Student: The target is an AMP-dependent synthetase/ligase domain-containing protein from Actinomycetota.

Target sequence: MSRSVAWGVGQYEVSDRTRVAWEVGHDEIDRAIGAGSTVLAGLGISAGDRVLFTSMLSEAVHFWPLVLATMLAGAQLSCADAARGEARRVRMFTRLLAYRAVLGITPAVLDGLDELGADYTDVLGRVPVIGARPGAYERLAGTGLAPHDFVLAGPAVAIATEPGGPAWVNRDEWELDIDDGWVTVTSRRPRLTGFDRVRTAVRASVVDGHGLVPARSWPDRGPRP

Starting minibinder: MLFLSKDTILNALDNFEDPESIEFFISYALSRFGDKLTEEDKKEIYKKFEKVKKKFEKLEKLF

The predicted pose of the binder on its target:
């Protein structure tokens, strides 16, 4: 499969182990890069800073705008897969380089750190901004670190600008609501694939129509509902 | 309206610290802007990629 096809198609979870593909236009990606610049500024990331992203190739539509925004801001960037085996690379990077942020860390990477016998505080304790996926957030907060929620809510990326605060989506693009405890997403701008109260696999409360606070005791992780 | 000139692409390669991200970026840039690049430009991009890749390999050896 050519890399150009992967550029036009994202995936999002709609229930336990069910994913839906959606087509994404080049103008949608361009707007997302612009929004990504605002998010990075809100996290205090500027020229000369260093950011580590943990993601999977299937998440390129969610992460690529942030990666490009980081590069365009004049910041240094590193990537590792958000998988158990890539914990070695995460530890290598954080030992050798000073990161302003690590964004998108998963329970799988933490499982890999456990296998290596690595202490989370040794690996991440000097990183001012830790963007943690559901499940990883709870594990890191349980060690006394102050993670930010980093949530893939259907087609949207929600990021908390403060530890313990709501994770925000781009309000110009997305409106959030709740359907039976599940976050729904509505697109506010024209897209190749429009969204009209589309149910995601995220359990959360919604703040001001564009923030979310994940449910901490519910199974809202990875390929689960 | 995103546009990446040859010089912007070359400078951006200095911002990446792993070879997989660099390959992904180059693939993206060539796919989207390759029609605006000469063959000499592409050679220059790949030459710089090899330099950055060697820098990463040296970093990994510290581990």
């Amino acid at each position: 499969m050519s890399r150009s096809v992967a550029w036009g198609v994202g995936q999002y979870e709609v229930s336990d182990r069910t994913r839906v593909a959606w087509e994404v236009g080049h103008d949608e990606i361009d707007r997302a890069i612009g929004a990504g610049s605002t998010v990075l500024a809100g996290l205090g990331i500027s020229a000369g800073d260093r950011v580590l992203f943990t993601s999977m190739l299937s998440e390129a539509v969610h992460f690529w705008p942030l990666v490009l925004a980081t590069m365009l801001a004049g910041a240094q960037l590193s990537c590792a897969d958000a998988a158990r085996g890539e914990a070695r690379r995460v530890r290598m990077f954080t030992r050798l380089l000073a990161y302003r942020a690590v964004l998108g860390i998963t329970p799988a990477v933490l499982d890999g750190l456990d296998e290596l016998g690595a202490d989370y505080t040794d690996v991440l304790g000097r990183v001012p901004v830790i963007g943690a996926r559901p499940g990883a957030y709870e594990r890191l907060a349980g060690t006394g670190l102050a993670p930010h929620d980093f949530v893939l809510a259907g087609p949207a990326v929600a990021i908390a600008t403060e530890p313990g605060g709501p994770a925000w989506v781009n309000r110009d693009e997305w409106e959030l609501d709740i359907d039976d405890g599940w976050v729904t997403v509505t697109s506010r701008r024209p897209r190749l694939t429009g969204f009209d109260r589309v149910r995601t696999a995220v359990r959360a409360s919604v703040v001001d129509g564009h923030g979310l606070v994940p449910a901490r005791s519910w199974p809202d992780r990875g390929p689960r509902p | 309206m995103l546009f990446l000139s040859k010089d912007t692409i070359l400078n951006a390669l200095d911002n990446f610290e792993d070879p997989e991200s660099i390959e992904f970026f180059i693939s993206y840039a060539l796919s989207r802007f390759g029609d605006k690049l000469t063959e000499e430009d592409k050679k220059e991009i790949y030459k710089k990629f090899e330099k950055v890749k060697k820098k990463f390999e040296k970093l990994e050896k510290l581990f």

Tutor: Every structure and outcome here is a prediction, and none comes from a binding measurement.

Student: What does the mutation E20Y do?

Tutor: It ranks worse than the starting design. E20, in the binder's second helix, forms a salt bridge with the target's R89. Tyrosine has no negative charge to offer that arginine, which may explain the setback, but the candidate cannot be placed reliably on the target, so its contacts are unknown.

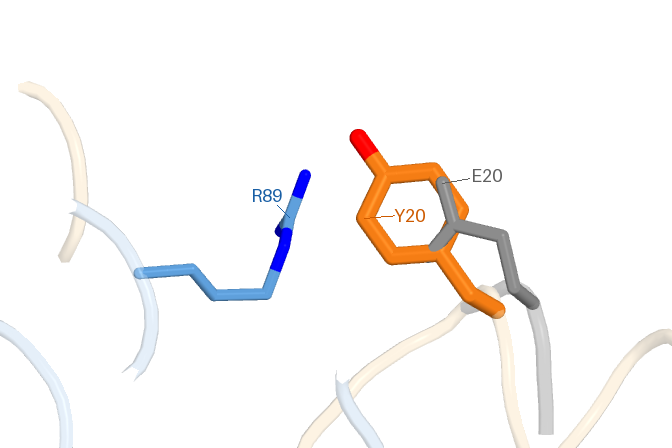
E20Y beside the target's R89, with the old side chain gray, the new one orange and target residues blue. These views use one predicted model apiece and draw its polar contacts as dashes; some don't hold up in repeat predictions, and the text doesn't count them.

Student: And F25Y+Y28E, in the same helix?

Tutor: That candidate comes out behind in the prediction. In the starting design, F25 rests against the target's W64, L68 and M71, and Y28 against L68. Adding a hydroxyl and a charge beside such a greasy surface is plausibly costly. However, the new binding arrangement is uncertain, and neither mutation can be blamed individually.

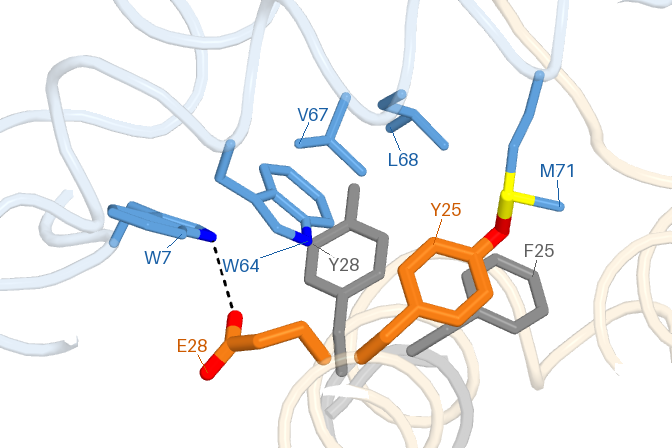
F25Y+Y28E with the target's W7, W64, V67, L68 and M71.

Student: How does L4H+N15K fare?

Tutor: It is expected to be a stronger binder and becomes the best design so far. L4, in the binder's opening loop, only grazes the target's L72, and histidine makes no lasting contact. N15, in the first helix, hydrogen bonds to the backbone of the target's M71. Lysine instead lies against M71 and G74, probably using the hydrocarbon part of its side chain, while the backbone hydrogen bond to the target's L77 survives. The binder's F3 also settles onto M71 and L72. The extra packing may help, though the credit belongs to the pair.

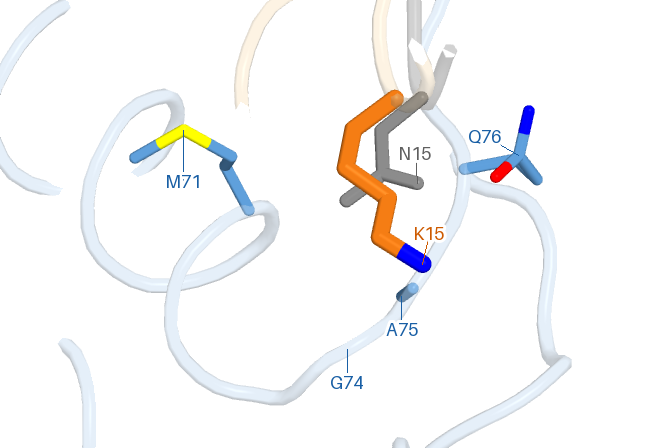
N15K with the target's M71, G74, A75 and Q76.

Student: With those carried forward, what about M1S?

Tutor: This one ranks far better, so it is kept too. Neither methionine nor serine holds a steady contact with the target from the binder's tip. The differences appear at the other end of the chain: the binder's L59 gains contact with the target's F93, and the binder's F63 trades the target's L96 for R88. The contacts do not really explain so large a gain.

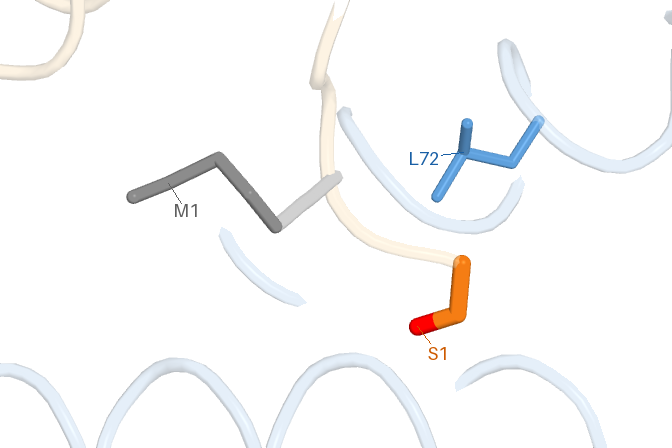
M1S near the target's L72, with the old binder laid onto the new pose.

Student: What happens with H4F+E17Q?

Tutor: The pair is predicted to destabilize the complex greatly. F4 does reach the target's M71 and L72, where histidine had no stable partner. But E17, in the loop between the binder's first two helices, had a salt bridge with the target's R50 and a hydrogen bond to S78. Glutamine loses both, though it keeps the backbone bond to L77 and touches S78 and F93. Nearby, the binder's D14 loses its backbone hydrogen bond to the target's Q76. The missing charge is a suspect, but this candidate cannot separate the mutations.

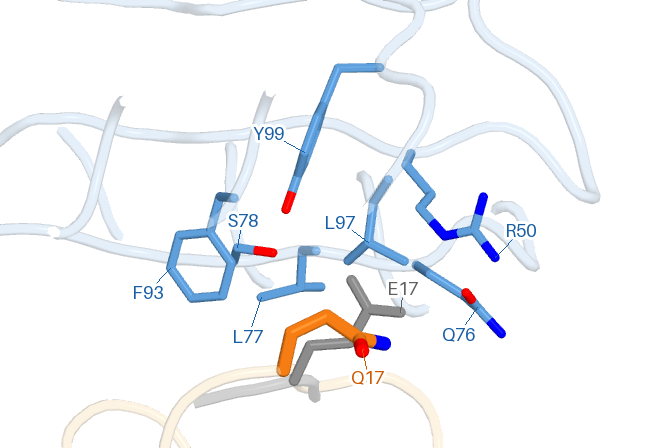
E17Q with target residues including R50, Q76, L77, S78 and F93.

Student: What about L59F, in the third helix?

Tutor: A much weaker binder is expected. Leucine nestles among the target's M92, F93, L96 and L97, whereas phenylalanine retains only M92 and L96. The binder's F63 also loses the target's R88 and R91, although E60 gains a salt bridge with R89. Both side chains are hydrophobic, so the likely issue is shape: a rigid ring seems to fit less well than branched leucine.

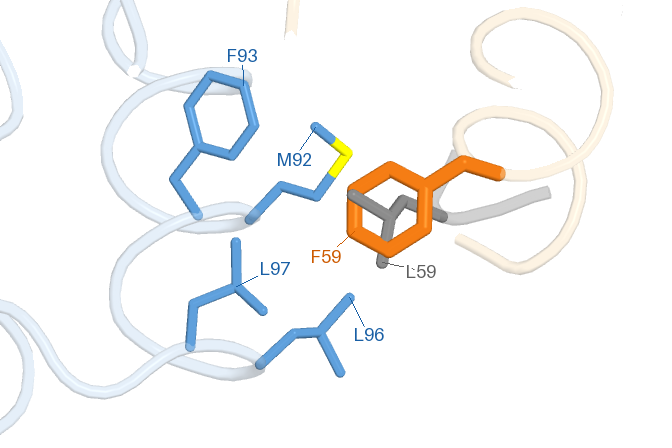
L59F with the target's M92, F93, L96 and L97.

Student: How does S31E compare with the best design so far?

Tutor: It falls far behind in the prediction. This position in the second helix has no persistent target contact as either serine or glutamate. Elsewhere, the binder's S21 loses the target's W64, and its R32 loses a hydrogen bond to the target's H26. The new charge might disturb the neighboring arginine, but the contacts leave the size of the drop unexplained.

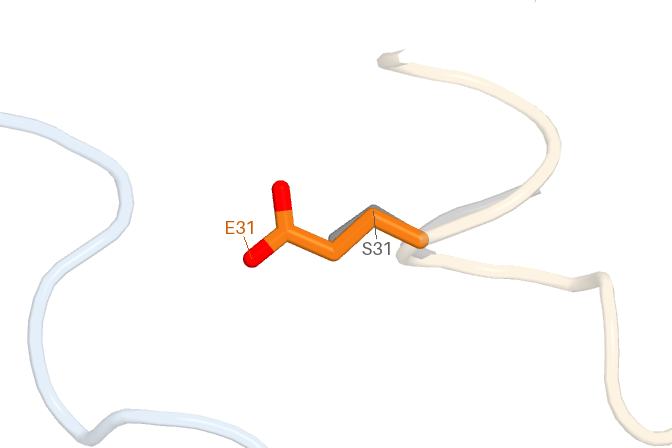
S31E, with no target residue close enough to be drawn.

Student: And E17Q by itself?

Tutor: It ranks far worse, with no dependable placement on the target. So this mutation is damaging even without H4F. Glutamine is about the size of glutamate but neutral, which points to the salt bridge with the target's R50 as the important loss.

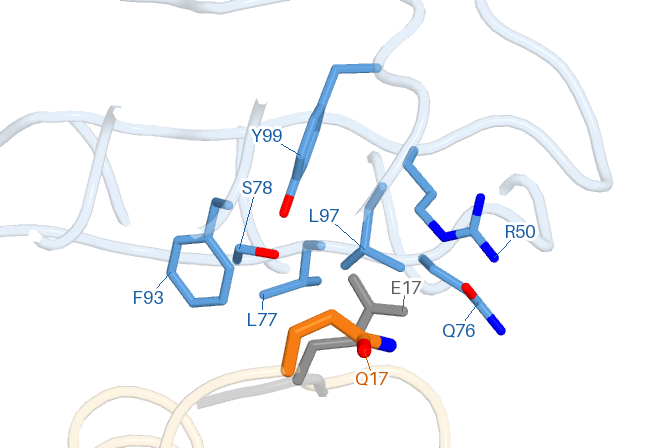
E17Q with target residues including R50, Q76, L77 and S78.

Student: What does A12G do in the first helix?

Tutor: It is predicted to stabilize the complex substantially, and this candidate takes over as the best design so far. Alanine sits against the target's M71, which glycine only brushes. Meanwhile, the binder's K15 gains contact with the target's A75 and its D18 forms a salt bridge with R89, although E17 gives up its hydrogen bond to S78. Glycine usually makes a helix less stable, but here removing a methyl group may let the following residues settle more favorably.

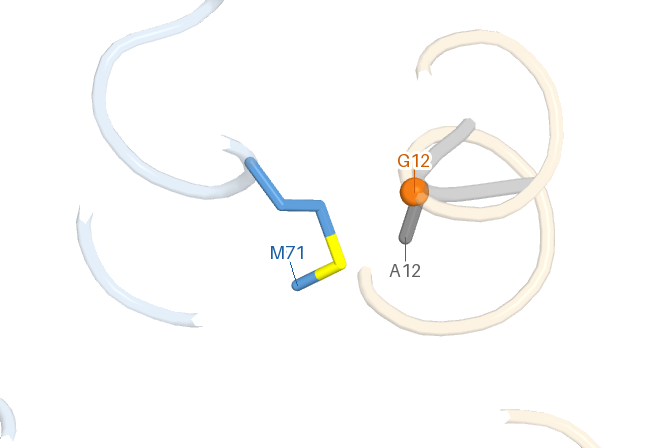
A12G beside the target's M71.

Student: Building on that design, what about D18E?

Tutor: The prediction puts it far behind. D18, in the loop after the first helix, touches the target's S78, C79 and F93, hydrogen bonds to the backbone of C79 and pairs with R89. Glutamate keeps all of this except the S78 contact, and the binder's L59 loses the target's M92. Those are modest changes for such a drop. The charge is the same, so perhaps the longer side chain fits this spot awkwardly.

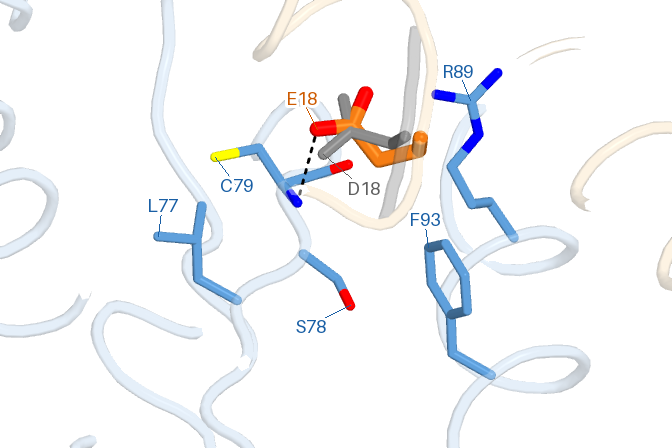
D18E with the target's L77, S78, C79, R89 and F93.

Student: How does E17Q fare now that G12 is in place?

Tutor: Once more, it is expected to be a much weaker binder. Glutamine hydrogen bonds to the target's R50 and S78 and keeps the backbone bond to L77. However, the salt bridge and the contacts with Q76 are gone, as is the backbone bond between the binder's D14 and Q76. A neutral hydrogen bond to R50 apparently cannot replace the charge pair.

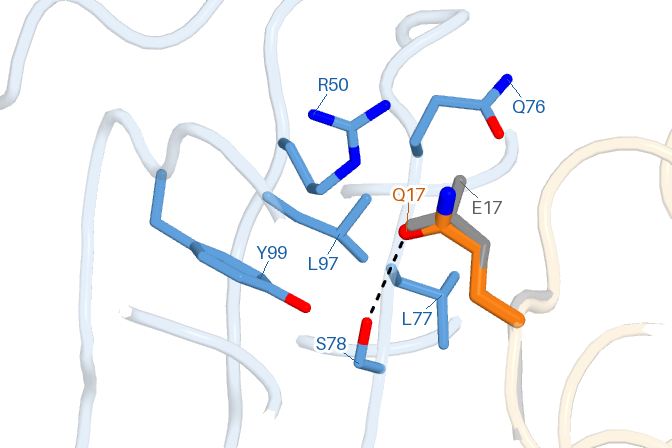
E17Q with target residues including R50, Q76, L77 and S78.

Student: What is the outcome for L2V+Y28N?

Tutor: It ranks about the same, and the best design so far stays. In the opening loop, L2 touches the target's I33 and L72, while valine touches L68 and L72, so it still finds hydrophobic partners. Y28, which now leans on the target's W7, gives way to an asparagine with no lasting contact. These positions seem fairly tolerant, although opposite effects could be canceling out.

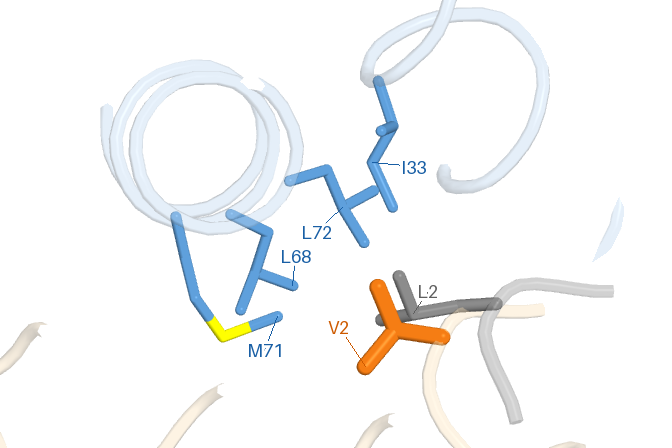
L2V with the target's I33, L68, M71 and L72.

Student: And F25W?

Tutor: Tryptophan there is predicted to destabilize the complex markedly. It meets the same target residues as phenylalanine: W64, L68 and M71. The losses come around the binder's central loop, where K15 loses the target's A75, E17 its packing against Q76, and D18 its contact with S78. The bigger ring may nudge the binder out of position, and gains elsewhere, such as the binder's F16 reaching the target's V67, do not appear to compensate.

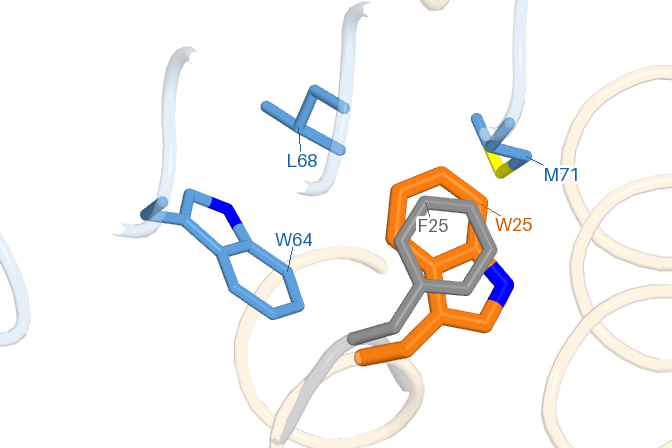
F25W with the target's W64, L68 and M71.

Student: What about K15Y+L59E?

Tutor: That candidate ranks far worse, and how it would sit on the target is unclear. K15 lies along the target's M71, G74, A75 and Q76, where a stiff ring might not fit. L59E puts a charge where leucine meets the target's hydrophobic M92, F93, L96 and L97. Either mutation, or both, could be responsible.

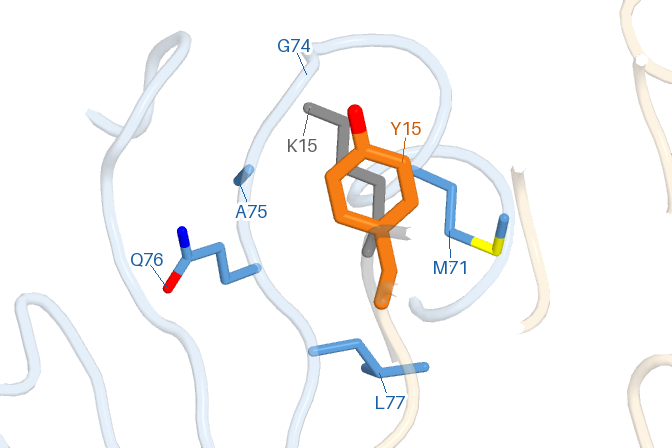
K15Y with the target's M71, G74, A75, Q76 and L77.

Student: How does S21Y do?

Tutor: It comes out far behind in the prediction. Serine, early in the second helix, fits against the target's W64 and C79. Tyrosine reaches the target's F53, V67, L77, S78 and C79 and hydrogen bonds to S55. Yet it loses W64, as does the binder's F16, and the binder's R32 swaps the target's H26 for D30. The ring seems to win its contacts by displacing the surrounding interface.

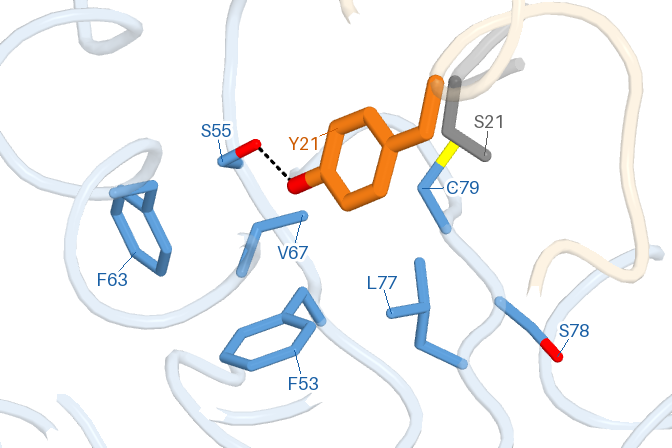
S21Y with the target's F53, S55, V67, L77, S78 and C79.

Student: And S21W?

Tutor: A far weaker binder is expected here too. Tryptophan keeps the target's W64 and C79 and adds its A60 and F63. But the binder's F16 loses the target's W64 and M71, and the binder's E20 ends up near the target's D81 and E86, whose like charges should repel it. Both large rings disturb F16, which suggests that position 21 suits a small side chain.

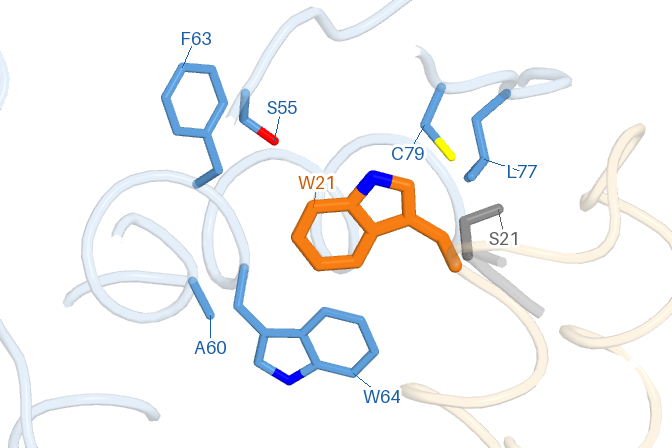
S21W with the target's S55, A60, F63, W64, L77 and C79.

Student: Which design is best overall?

Tutor: The one carrying M1S+L4H+A12G+N15K. It ranks far better than the start, and its interface is predicted with confidence.

Final sequence: SLFHSKDTILNGLDKFEDPESIEFFISYALSRFGDKLTEEDKKEIYKKFEKVKKKFEKLEKLF

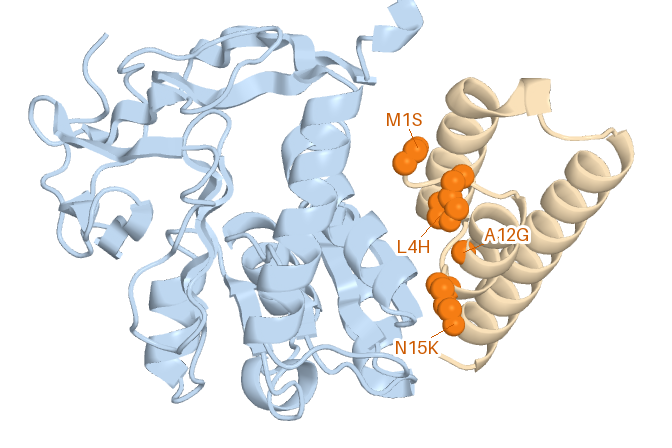
The final complex, with the target pale blue, the binder pale orange and side chains that differ from the start as orange spheres.

Student: So what does this target want from a binder?

Tutor: The predictions favor a binder whose residues 14 to 18 run along the target's strand around Q76 to C79, held by hydrogen bonds involving the backbone. They favor acidic side chains facing the arginines: E17 for the target's R50, and D18 and E20 for its R89, with the shorter aspartate preferred at 18.

The binder's F16, F24 and F25 cover the hydrophobic surface around the target's W64, while F56, L59 and F63 meet the patch around M92. Of the side chains compared, phenylalanine is favored at 25, leucine at 59, and the small glycine and serine at 12 and 21. Serine at 1 is also favored, for unclear reasons, and H4 and K15 are supported only as a pair.

The predictions argue against neutralizing E17 or E20, putting glutamate at 31, or adding bulk at 21, 25 or 59. Here a larger side chain can gain contacts of its own and still disrupt those of its neighbors.